Target, a putative PEP-CTERM system TPR-repeat lipoprotein from Roseobacteraceae (possibly one domain of it): MNKMEHPVRTLNRLLAILCAGYVTFVGAAHAQGREDDARELLETLREAPVEEAARLTGEILERWSHSGSAALDYLLSRGRDALDAEDYGAAIEHLTALTDHAPDFAEGWNARGTAFFLTERFGLAAADLERALALNPNHFGALSGLGVIYERIDQPKAALQAFEEALKIHPHMEDVRAAVERLRAQTQGVAL

Starting design, a 64-residue minibinder: SRRERLKKRAKKYMKKYKKLRKKIDNGDGDSDDEKKADKLLFKIIYLKVMELRLKAKEEKEEEE

Backbone model:
Amino acid sequence: MNKMEHPVRTLNRLLAILCAGYVTFVGAAHAQGREDDARELLETLREAPVEEAARLTGEILERWSHSGSAALDYLLSRGRDALDAEDYGAAIEHLTALTDHAPDFAEGWNARGTAFFLTERFGLAAADLERALALNPNHFGALSGLGVIYERIDQPKAALQAFEEALKIHPHMEDVRAAVERLRAQTQGVAL
Amino acid sequence: SRRERLKKRAKKYMKKYKKLRKKIDNGDGDSDDEKKADKLLFKIIYLKVMELRLKAKEEKEEEE
């Protein structure tokens, strides 16, 4: 059985280690954390009826798009415009400049992680989304993205954990809820 | 507008995803179908969130 280890399998193992440590760390930091400027909007979102959830989601994401610097916000908008145009090379270039100059701005990492995922660079994508979560433990978009990455790399239990944490923050994401139901049938029925 | 493009694209991907998801859930999908579904799901979640953000930004600008 002398097969060379497939690079994707090695990447999957590394990502699984990062996911397990990260989920534990985020849980502890969340219990200690008190810094999210969108806290009241997030509390309202958790309790809001579904008809209000779309408006609150938009307001939270717009709030998270402001770094405090117009120049850095412009780099974010340049990266997002490039993502929309599917110019992922330009997106990564702009968003790398953003993360270099504002390493404490969660949305920069989330946006670059998105670009890395869409170019199938899953290790880099997961690392960036984990940085976004370390800076903003309530980033339900980054958690949802990690859930999809973990599912894509054959880590369905880690995917389920990430999606479930996203739903604790934002219970109205129907696509994520459907993914949780699917993954529960796939993983937890066996574990029982 | 940019928001309209994101919304149209999200609807397009959602149609593809739902069709593919039914195929997989009925036992007719393969590993390539599951990989495609994962990428579509990521795109859909991202695009829906970005469309909602742009809507909130537009509404704030209209109040000014």
């Amino acid at each position: 059985m002398n097969k060379m280890e497939h690079p994707v399998r090695t990447l999957n193992r590394l990502l699984a280690i990062l996911c397990a440590g990260y989920v534990t760390f985020v849980g502890a930091a969340h219990a200690q954390g008190r810094e999210d400027d969108a806290r009241e909007l997030l509390e309202t979102l958790r309790e809001a009826p579904v008809e209000e959830a779309a408006r609150l989601t938009g307001e939270i994401l717009e709030r998270w798009s402001h770094s405090g610097s117009a120049a850095l916000d412009y780099l974010l908008s340049r990266g997002r415009d490039a993502l929309d145009a599917e110019d992922y090379g330009a997106a990564i270039e702009h968003l790398t400049a953003l993360t270099d100059h504002a390493p404490d701005f969660a949305e920069g990492w989330n946006a670059r992680g998105t670009a890395f995922f869409l170019t199938e660079r899953f290790g880099l994508a997961a690392a960036d989304l984990e940085r976004a979560l370390a800076l903003n433990p309530n980033h339900f978009g980054a958690l949802s993205g990690l859930g999809v990455i973990y599912e894509r790399i054959d880590q369905p239990k880690a995917a389920l954990q990430a999606f479930e944490e996203a739903l604790k923050i934002h219970p109205h994401m129907e696509d994520v809820r459907a993914a949780v139901e699917r993954l529960r049938a796939q993983t937890q029925g066996v574990a029982l | 507008s940019r928001r309209e493009r994101l919304k149209k694209r999200a609807k397009k991907y959602m149609k593809k995803y739902k069709k593919l998801r039914k195929k997989i859930d009925n036992g007719d999908g393969d590993s390539d179908d599951e990989k495609k579904a994962d990428k579509l799901l990521f795109k859909i979640i991202y695009l829906k969130v970005m469309e909602l953000r742009l809507k909130a930004k537009e509404e704030k600008e209209e109040e000014e």

The site is a largely helical surface, with nonpolar residues such as Leu61, Phe117, Leu118 and Val148 among charged ones such as Glu62, Asp81, Asp84, Arg152 and Asp175. The binder's second helix makes most of the contacts, and its first helix adds a few. All structures and binding effects here are computational predictions, with no experimental measurement behind them.

Each mutant is made from, and compared with, the best design so far: the incumbent. Mutated residues always belong to the binder, and the partners they touch belong to the target.

## Mutant 1

What happens with Phe42 to His, Lys48 to Gln, Val49 to Ala and Leu52 to Asn, all in the second helix?

Prediction: Binding diminishes sharply, and no reliable complex emerges. In the incumbent, Phe42 lies against the target's Thr114, Phe117, Gly145 and Val148, Lys48 forms a salt bridge with Asp175, Val49 touches Leu61, and Leu52 covers Ala54 and Thr57. Giving up nonpolar surface and a charge pair together is the likely cost.

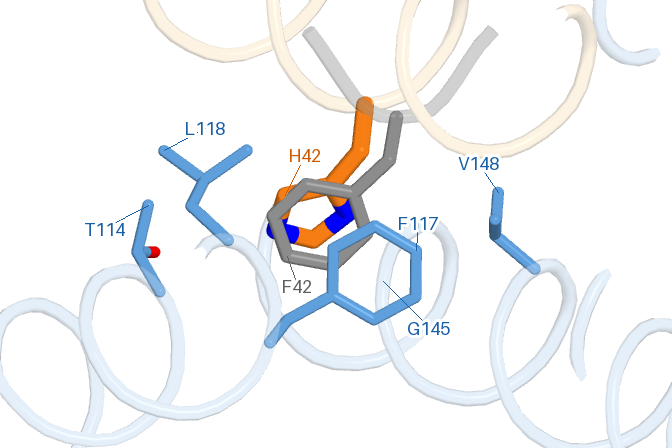
Phe42 to His near Thr114, Phe117 and Val148, with the old side chain gray, the new one orange and target residues blue. In every panel, a dashed line is a polar contact in that particular model; the discussion ignores those that don't recur across predictions.

## Mutant 2

How about Arg21 to Met, Lys39 to Arg, Leu52 to Asp and Lys57 to Gln?

Prediction: These mutations greatly diminish binding, leaving the placement uncertain. The original residues meet the target's Arg182, Leu118, Ala54 and Thr57, and Glu62, respectively. Asp52 is a natural suspect, since a carboxylate is costly to bury where leucine sat, but it is not tested alone.

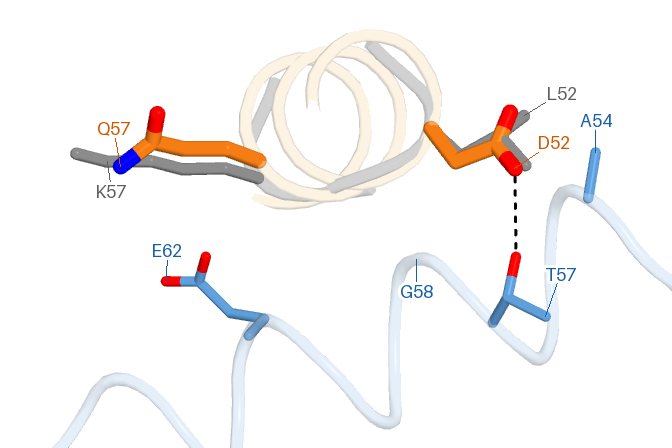
Leu52 to Asp and Lys57 to Gln beside the target's Ala54, Thr57 and Glu62.

## Mutant 3

What follows from Lys48 to Asp and Arg53 to Phe?

Prediction: A large drop in binding, with no dependable docking. Lys48 pairs with the target's Asp175, which an aspartate would probably repel. Arg53 lies along Leu61 and Arg80 and pairs with Glu62; phenylalanine offers bulk but cannot make that salt bridge.

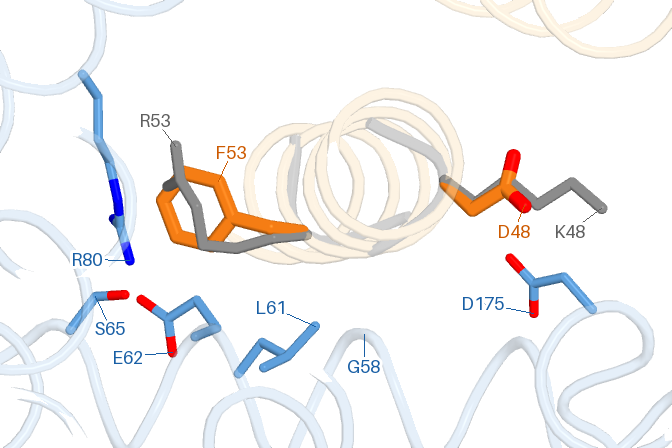
Arg53 to Phe and Lys48 to Asp, with the target's Leu61, Glu62, Arg80 and Asp175.

## Mutant 4

Where do Arg21 to Asp, Lys39 to Leu, Leu41 to Asn and Leu52 to Asn lead?

Prediction: To much diminished binding, in a shifted position. Asp21 trades a like-charge neighbor, the target's Arg182, for a salt bridge with the target's Arg9. Leu39 keeps Leu118 and adds Glu120. However, Asn41 leaves Val148 and only grazes the target's Arg13, while Asn52 keeps Ala54 but loses Thr57. The two leucines may help hold the helix in place.

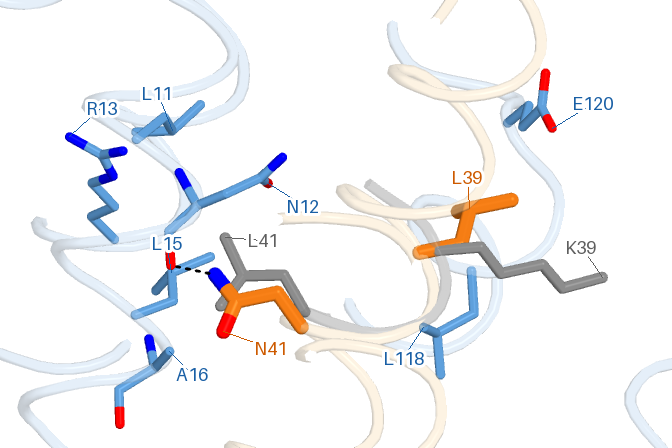
Leu41 to Asn and Lys39 to Leu near the target's Arg13, Leu118 and Glu120, with the old binder laid onto the new pose.

## Mutant 5

What do Arg21 to Met, Ile45 to Leu, Arg53 to Leu and Lys57 to Gln do together?

Prediction: They diminish binding severely, and the model cannot place the binder with confidence. Met21 would remove a positive charge near the target's Arg182, and Ile45 only brushes Ser144, Val148, Asp175 and Val176. The likelier trouble lies at the target's Glu62, whose neighbors Arg53 and Lys57 both turn neutral.

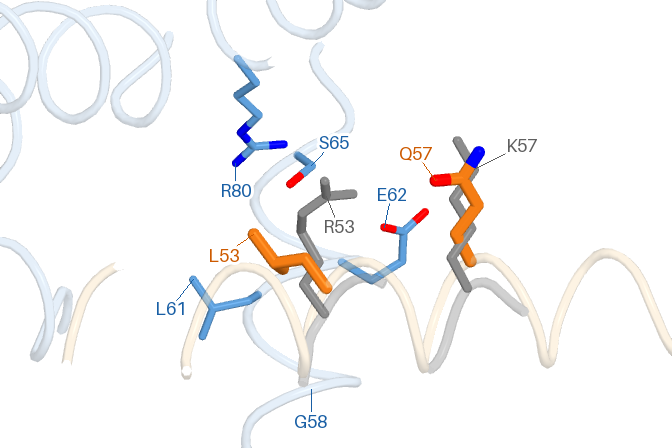
Arg53 to Leu and Lys57 to Gln, overlaid on the earlier pose beside the target's Leu61, Glu62 and Arg80.

## Mutant 6

How does the binder fare with Arg2 to Lys and Lys35 to Trp?

Prediction: Binding is far weaker. Lys2 preserves the salt bridge to the target's Asp81. Trp35 removes a like charge beside Arg152, spreads over Phe117, Glu120 and Phe122, and hydrogen-bonds to Glu120. The binder's Asp38 does lose touch with Arg152, but the contacts hardly explain so large a fall.

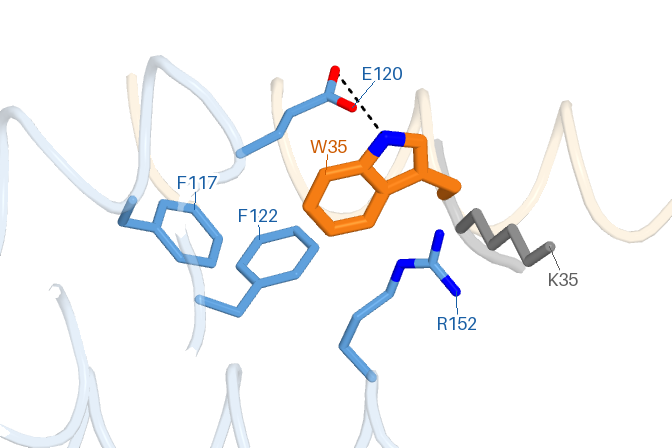
Lys35 to Trp among the target's Phe117, Glu120, Phe122 and Arg152.

## Mutant 7

And Arg21 to Met, Leu41 to Gln, Tyr46 to Lys and Lys57 to Val?

Prediction: The set greatly diminishes binding and yields no trustworthy arrangement. Leu41 normally rests on the target's Val148, and Tyr46 on Leu83 and Thr114. Flexible polar chains probably cover these surfaces poorly, though the changes facing Arg182 and Glu62 could also contribute.

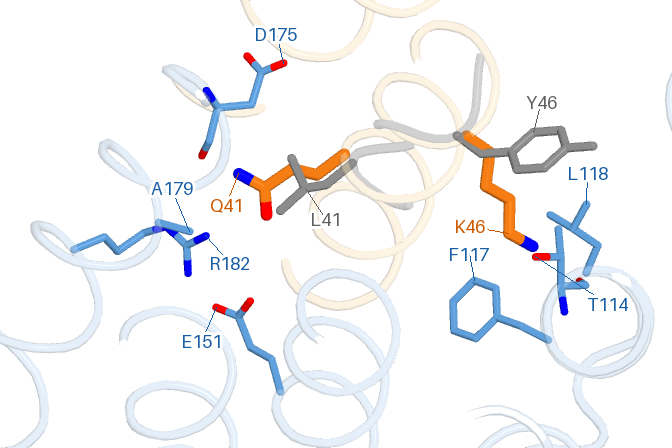
Leu41 to Gln and Tyr46 to Lys, overlaid on the earlier pose with the target's Thr114, Phe117, Leu118 and Glu151.

## Mutant 8

What is the effect of Asp38 to Glu, Leu41 to Gln, Phe42 to Ile and Ile45 to Arg?

Prediction: Diminished binding. Glu38 gains a salt bridge with the target's Arg152, and Arg45 a hydrogen bond to Ser144. Against that, Gln41 has no steady partner, and Ile42 keeps Phe117 and Val148 and reaches Leu118 but loses Thr114 and Gly145. The binder's Tyr46 swaps Thr114 for a hydrogen bond to the backbone of Arg80, and Lys48 loses Asp175. The polar gains apparently fail to repay these losses.

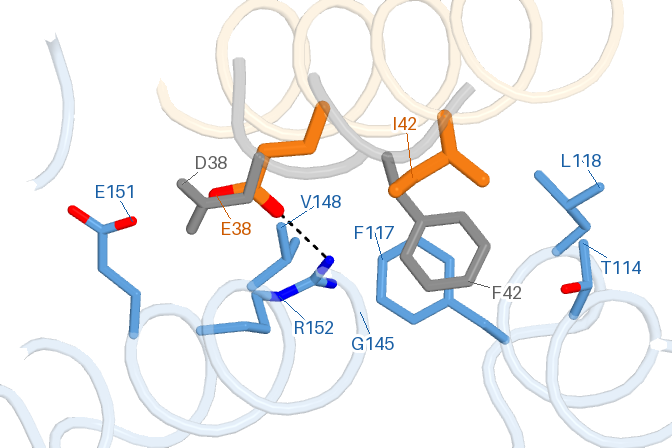
Phe42 to Ile and Asp38 to Glu facing the target's Phe117, Leu118, Val148 and Arg152.

## Mutant 9

What comes of Leu6 to Ala and Lys35 to Arg?

Prediction: Binding falls steeply. Ala6 no longer reaches the target's Asp84, Arg35 moves from Arg152 to Glu120, and the binder's Met50 slips off Arg80. These modest changes leave the size of the effect unexplained.

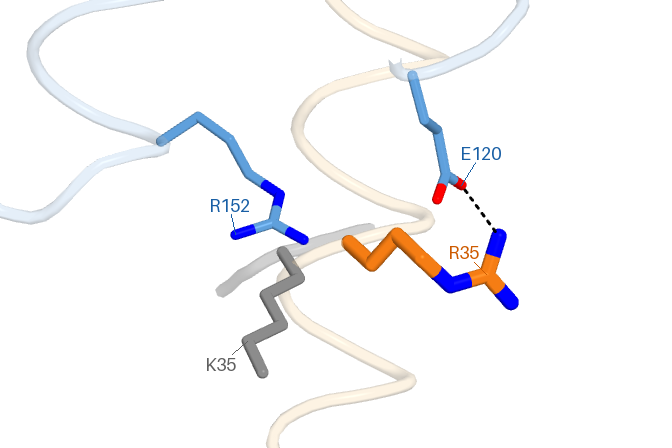
Lys35 to Arg with the target's Glu120 and Arg152.

## Mutant 10

What should we expect from Arg2 to Gln, Met14 to Gly, Arg53 to Leu and Ala56 to Thr?

Prediction: Greatly diminished binding, without a credible complex. The mutations remove the charges that pair with the target's Asp81 and Glu62, and enlarge the side chain over Gly58 and Glu59. Met14 only skims Asp175, but glycine could loosen the first helix. Losing Arg53 is a feature shared with mutants 3 and 5.

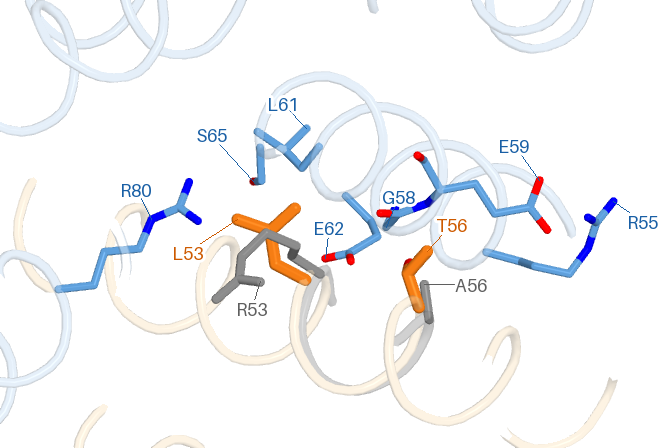
Arg53 to Leu and Ala56 to Thr, overlaid on the earlier pose near the target's Gly58, Glu59, Leu61 and Glu62.

## Mutant 11

What difference do Asp25 to Glu and Leu52 to Thr make?

Prediction: Binding diminishes heavily, and the binder's position is unresolved. Asp25, in the first helix, has no steady target contact, so suspicion falls on position 52. Threonine is shorter and more polar than leucine and probably covers the target's Ala54 and Thr57 less well.

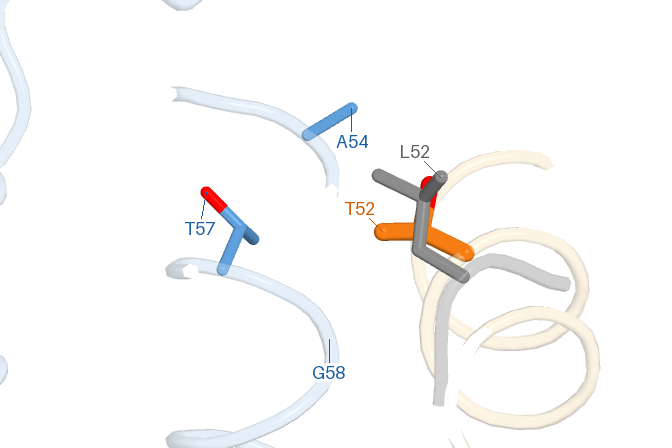
Leu52 to Thr beside the target's Ala54, Thr57 and Gly58.

## Mutant 12

Suppose we try Asp25 to Asn and Arg53 to Gln?

Prediction: Binding is much reduced, again with no reliable placement. Since Asp25 lacks a steady partner, Arg53 is the likelier cause. Glutamine can hydrogen-bond but lacks arginine's reach and its charge for the target's Glu62. An effect of position 25 on the binder's fold remains possible.

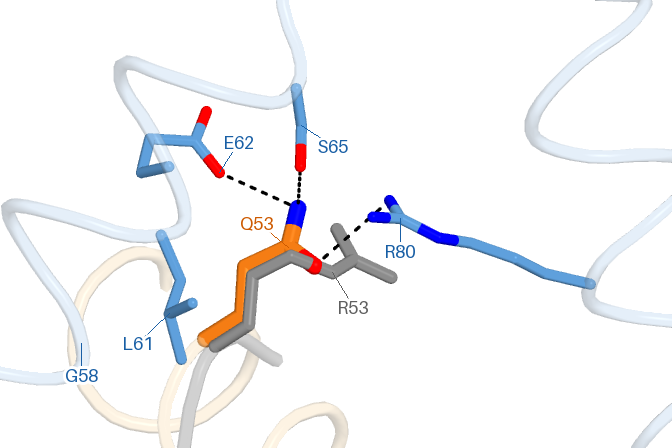
Arg53 to Gln among the target's Leu61, Glu62, Ser65 and Arg80.

## Mutant 13

What about Ile45 to Leu and Ala56 to Thr?

Prediction: The pair boosts binding. Leu45 grazes the same target residues as isoleucine. Thr56 keeps Gly58 and Glu59, extends to Glu62 and hydrogen-bonds to the backbone of Glu59. That makes threonine the more visible contributor, although leucine's greater helix preference may help. Both appeared in mutants 5 or 10, where other changes presumably outweighed them. This becomes the incumbent, carrying both forward.

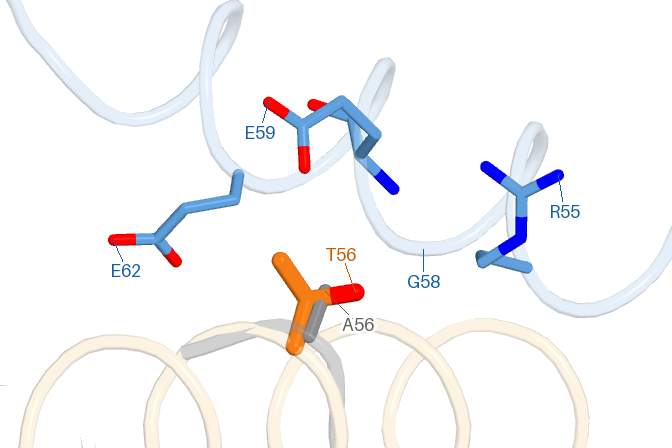
Ala56 to Thr against the target's Gly58, Glu59 and Glu62.

## Mutant 14

How does this incumbent respond to Leu45 to Val and Lys48 to Tyr?

Prediction: With a large loss of binding and no convincing complex. Valine shortens a side chain that already makes only light contact around the target's Val148. Tyrosine cannot form the salt bridge to Asp175, a plausible cost shared with glutamine and aspartate at position 48.

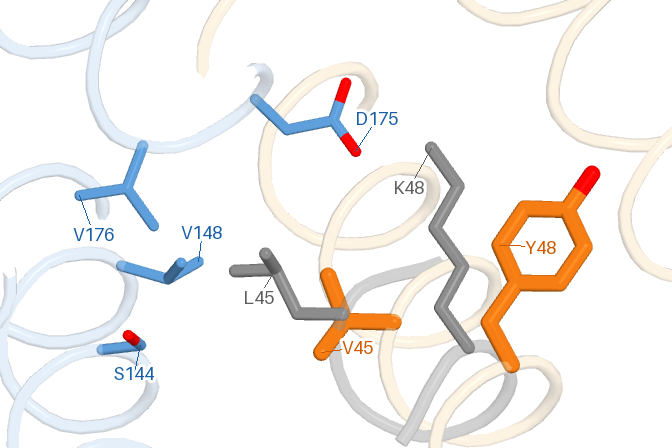
Leu45 to Val and Lys48 to Tyr, overlaid on the earlier pose with the target's Ser144, Val148, Asp175 and Val176.

## Mutant 15

What results from Leu6 to Phe and Lys43 to Glu?

Prediction: Binding diminishes drastically, and the docking is uncertain. Leu6 only brushes the target's Asp84 in this incumbent, while Lys43 lies on Leu118. Glutamate may be repelled by the target's nearby Glu86, or phenylalanine may fit poorly; the two effects cannot be separated.

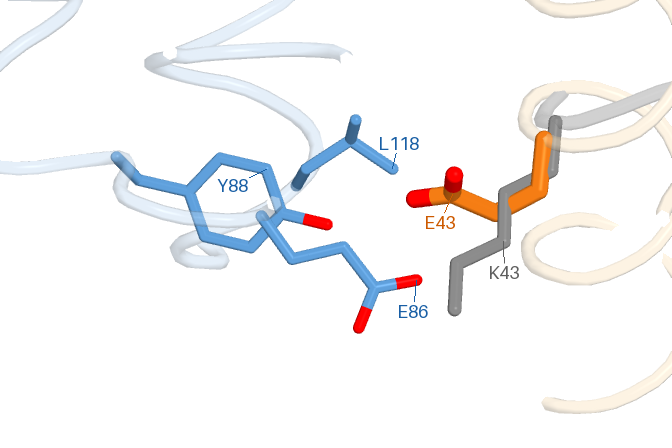
Lys43 to Glu, overlaid on the earlier pose near the target's Glu86, Tyr88 and Leu118.

## Mutant 16

What happens with Asp38 to Leu, Lys39 to Arg, Val49 to Asn and Met50 to Arg?

Prediction: Binding gets a boost. Leu38 removes a negative charge beside the target's Glu151 and nestles against Val148, Glu151 and Arg152. Arg39 stays on Leu118 and adds a hydrogen bond to its backbone, while Asn49 still touches Leu61. Arg50 forms salt bridges with Asp81 and Asp84, despite lying against the positive Arg80, and the binder's Tyr46 gains a hydrogen bond to Asp84. Better charge matching probably helps, though no single mutation can claim the gain. All four pass into the new incumbent.

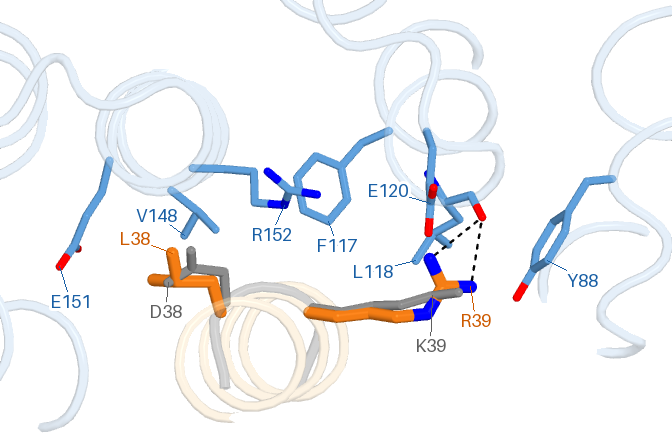
Asp38 to Leu and Lys39 to Arg with the target's Leu118, Val148, Glu151 and Arg152.

## Mutant 17

Where do Arg2 to Gln and Ile44 to Val leave us?

Prediction: Binding is essentially unchanged. Gln2 replaces the salt bridge to the target's Asp81 with hydrogen bonds to Asp81 and Asp84, apparently a fair exchange. Val44, like isoleucine, only skims Asp175. The incumbent stays.

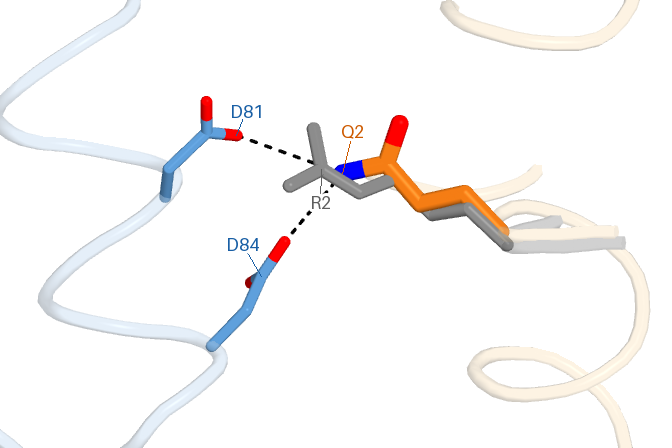
Arg2 to Gln beside the target's Asp81 and Asp84.

## What the target wants

The best design overall is mutant 16: SRRERLKKRAKKYMKKYKKLRKKIDNGDGDSDDEKKALRLLFKILYLKNRELRLKTKEEKEEEE

It carries Asp38 to Leu, Lys39 to Arg, Ile45 to Leu, Val49 to Asn, Met50 to Arg and Ala56 to Thr. Its interface is confidently modelled, and it is predicted to bind far better than the starting design.

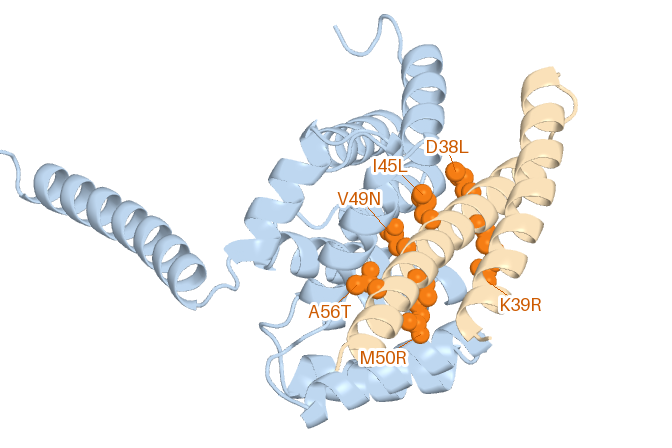
The final complex, with the target pale blue, the binder pale orange and side chains that differ from the start as orange spheres.

Because mutations always came in groups, each position's role is an inference. The predictions favor a second helix with substantial nonpolar side chains: Leu38, Leu41 and Phe42 around the target's Val148 and Phe117, Tyr46 on Leu83 and Thr114, and Leu52 on Ala54 and Thr57. They favor long, positive side chains facing the target's acids: Lys48 at Asp175, Arg50 at Asp81 and Asp84, and Arg53 at Glu62. The binder's Arg39 and Thr56 add hydrogen bonds to the target's backbone, while positions 2, 44 and 49 tolerate some variation.

The predictions argue against polar replacements for the binder's Leu41 or Leu52, smaller residues at Phe42, and removing the positive charge from Lys43, Lys48 or Arg53. They also counsel caution with apparent repairs: the binder's Arg21 and Lys35 sit beside like charges, yet every mutant that changes either is predicted to bind far more weakly.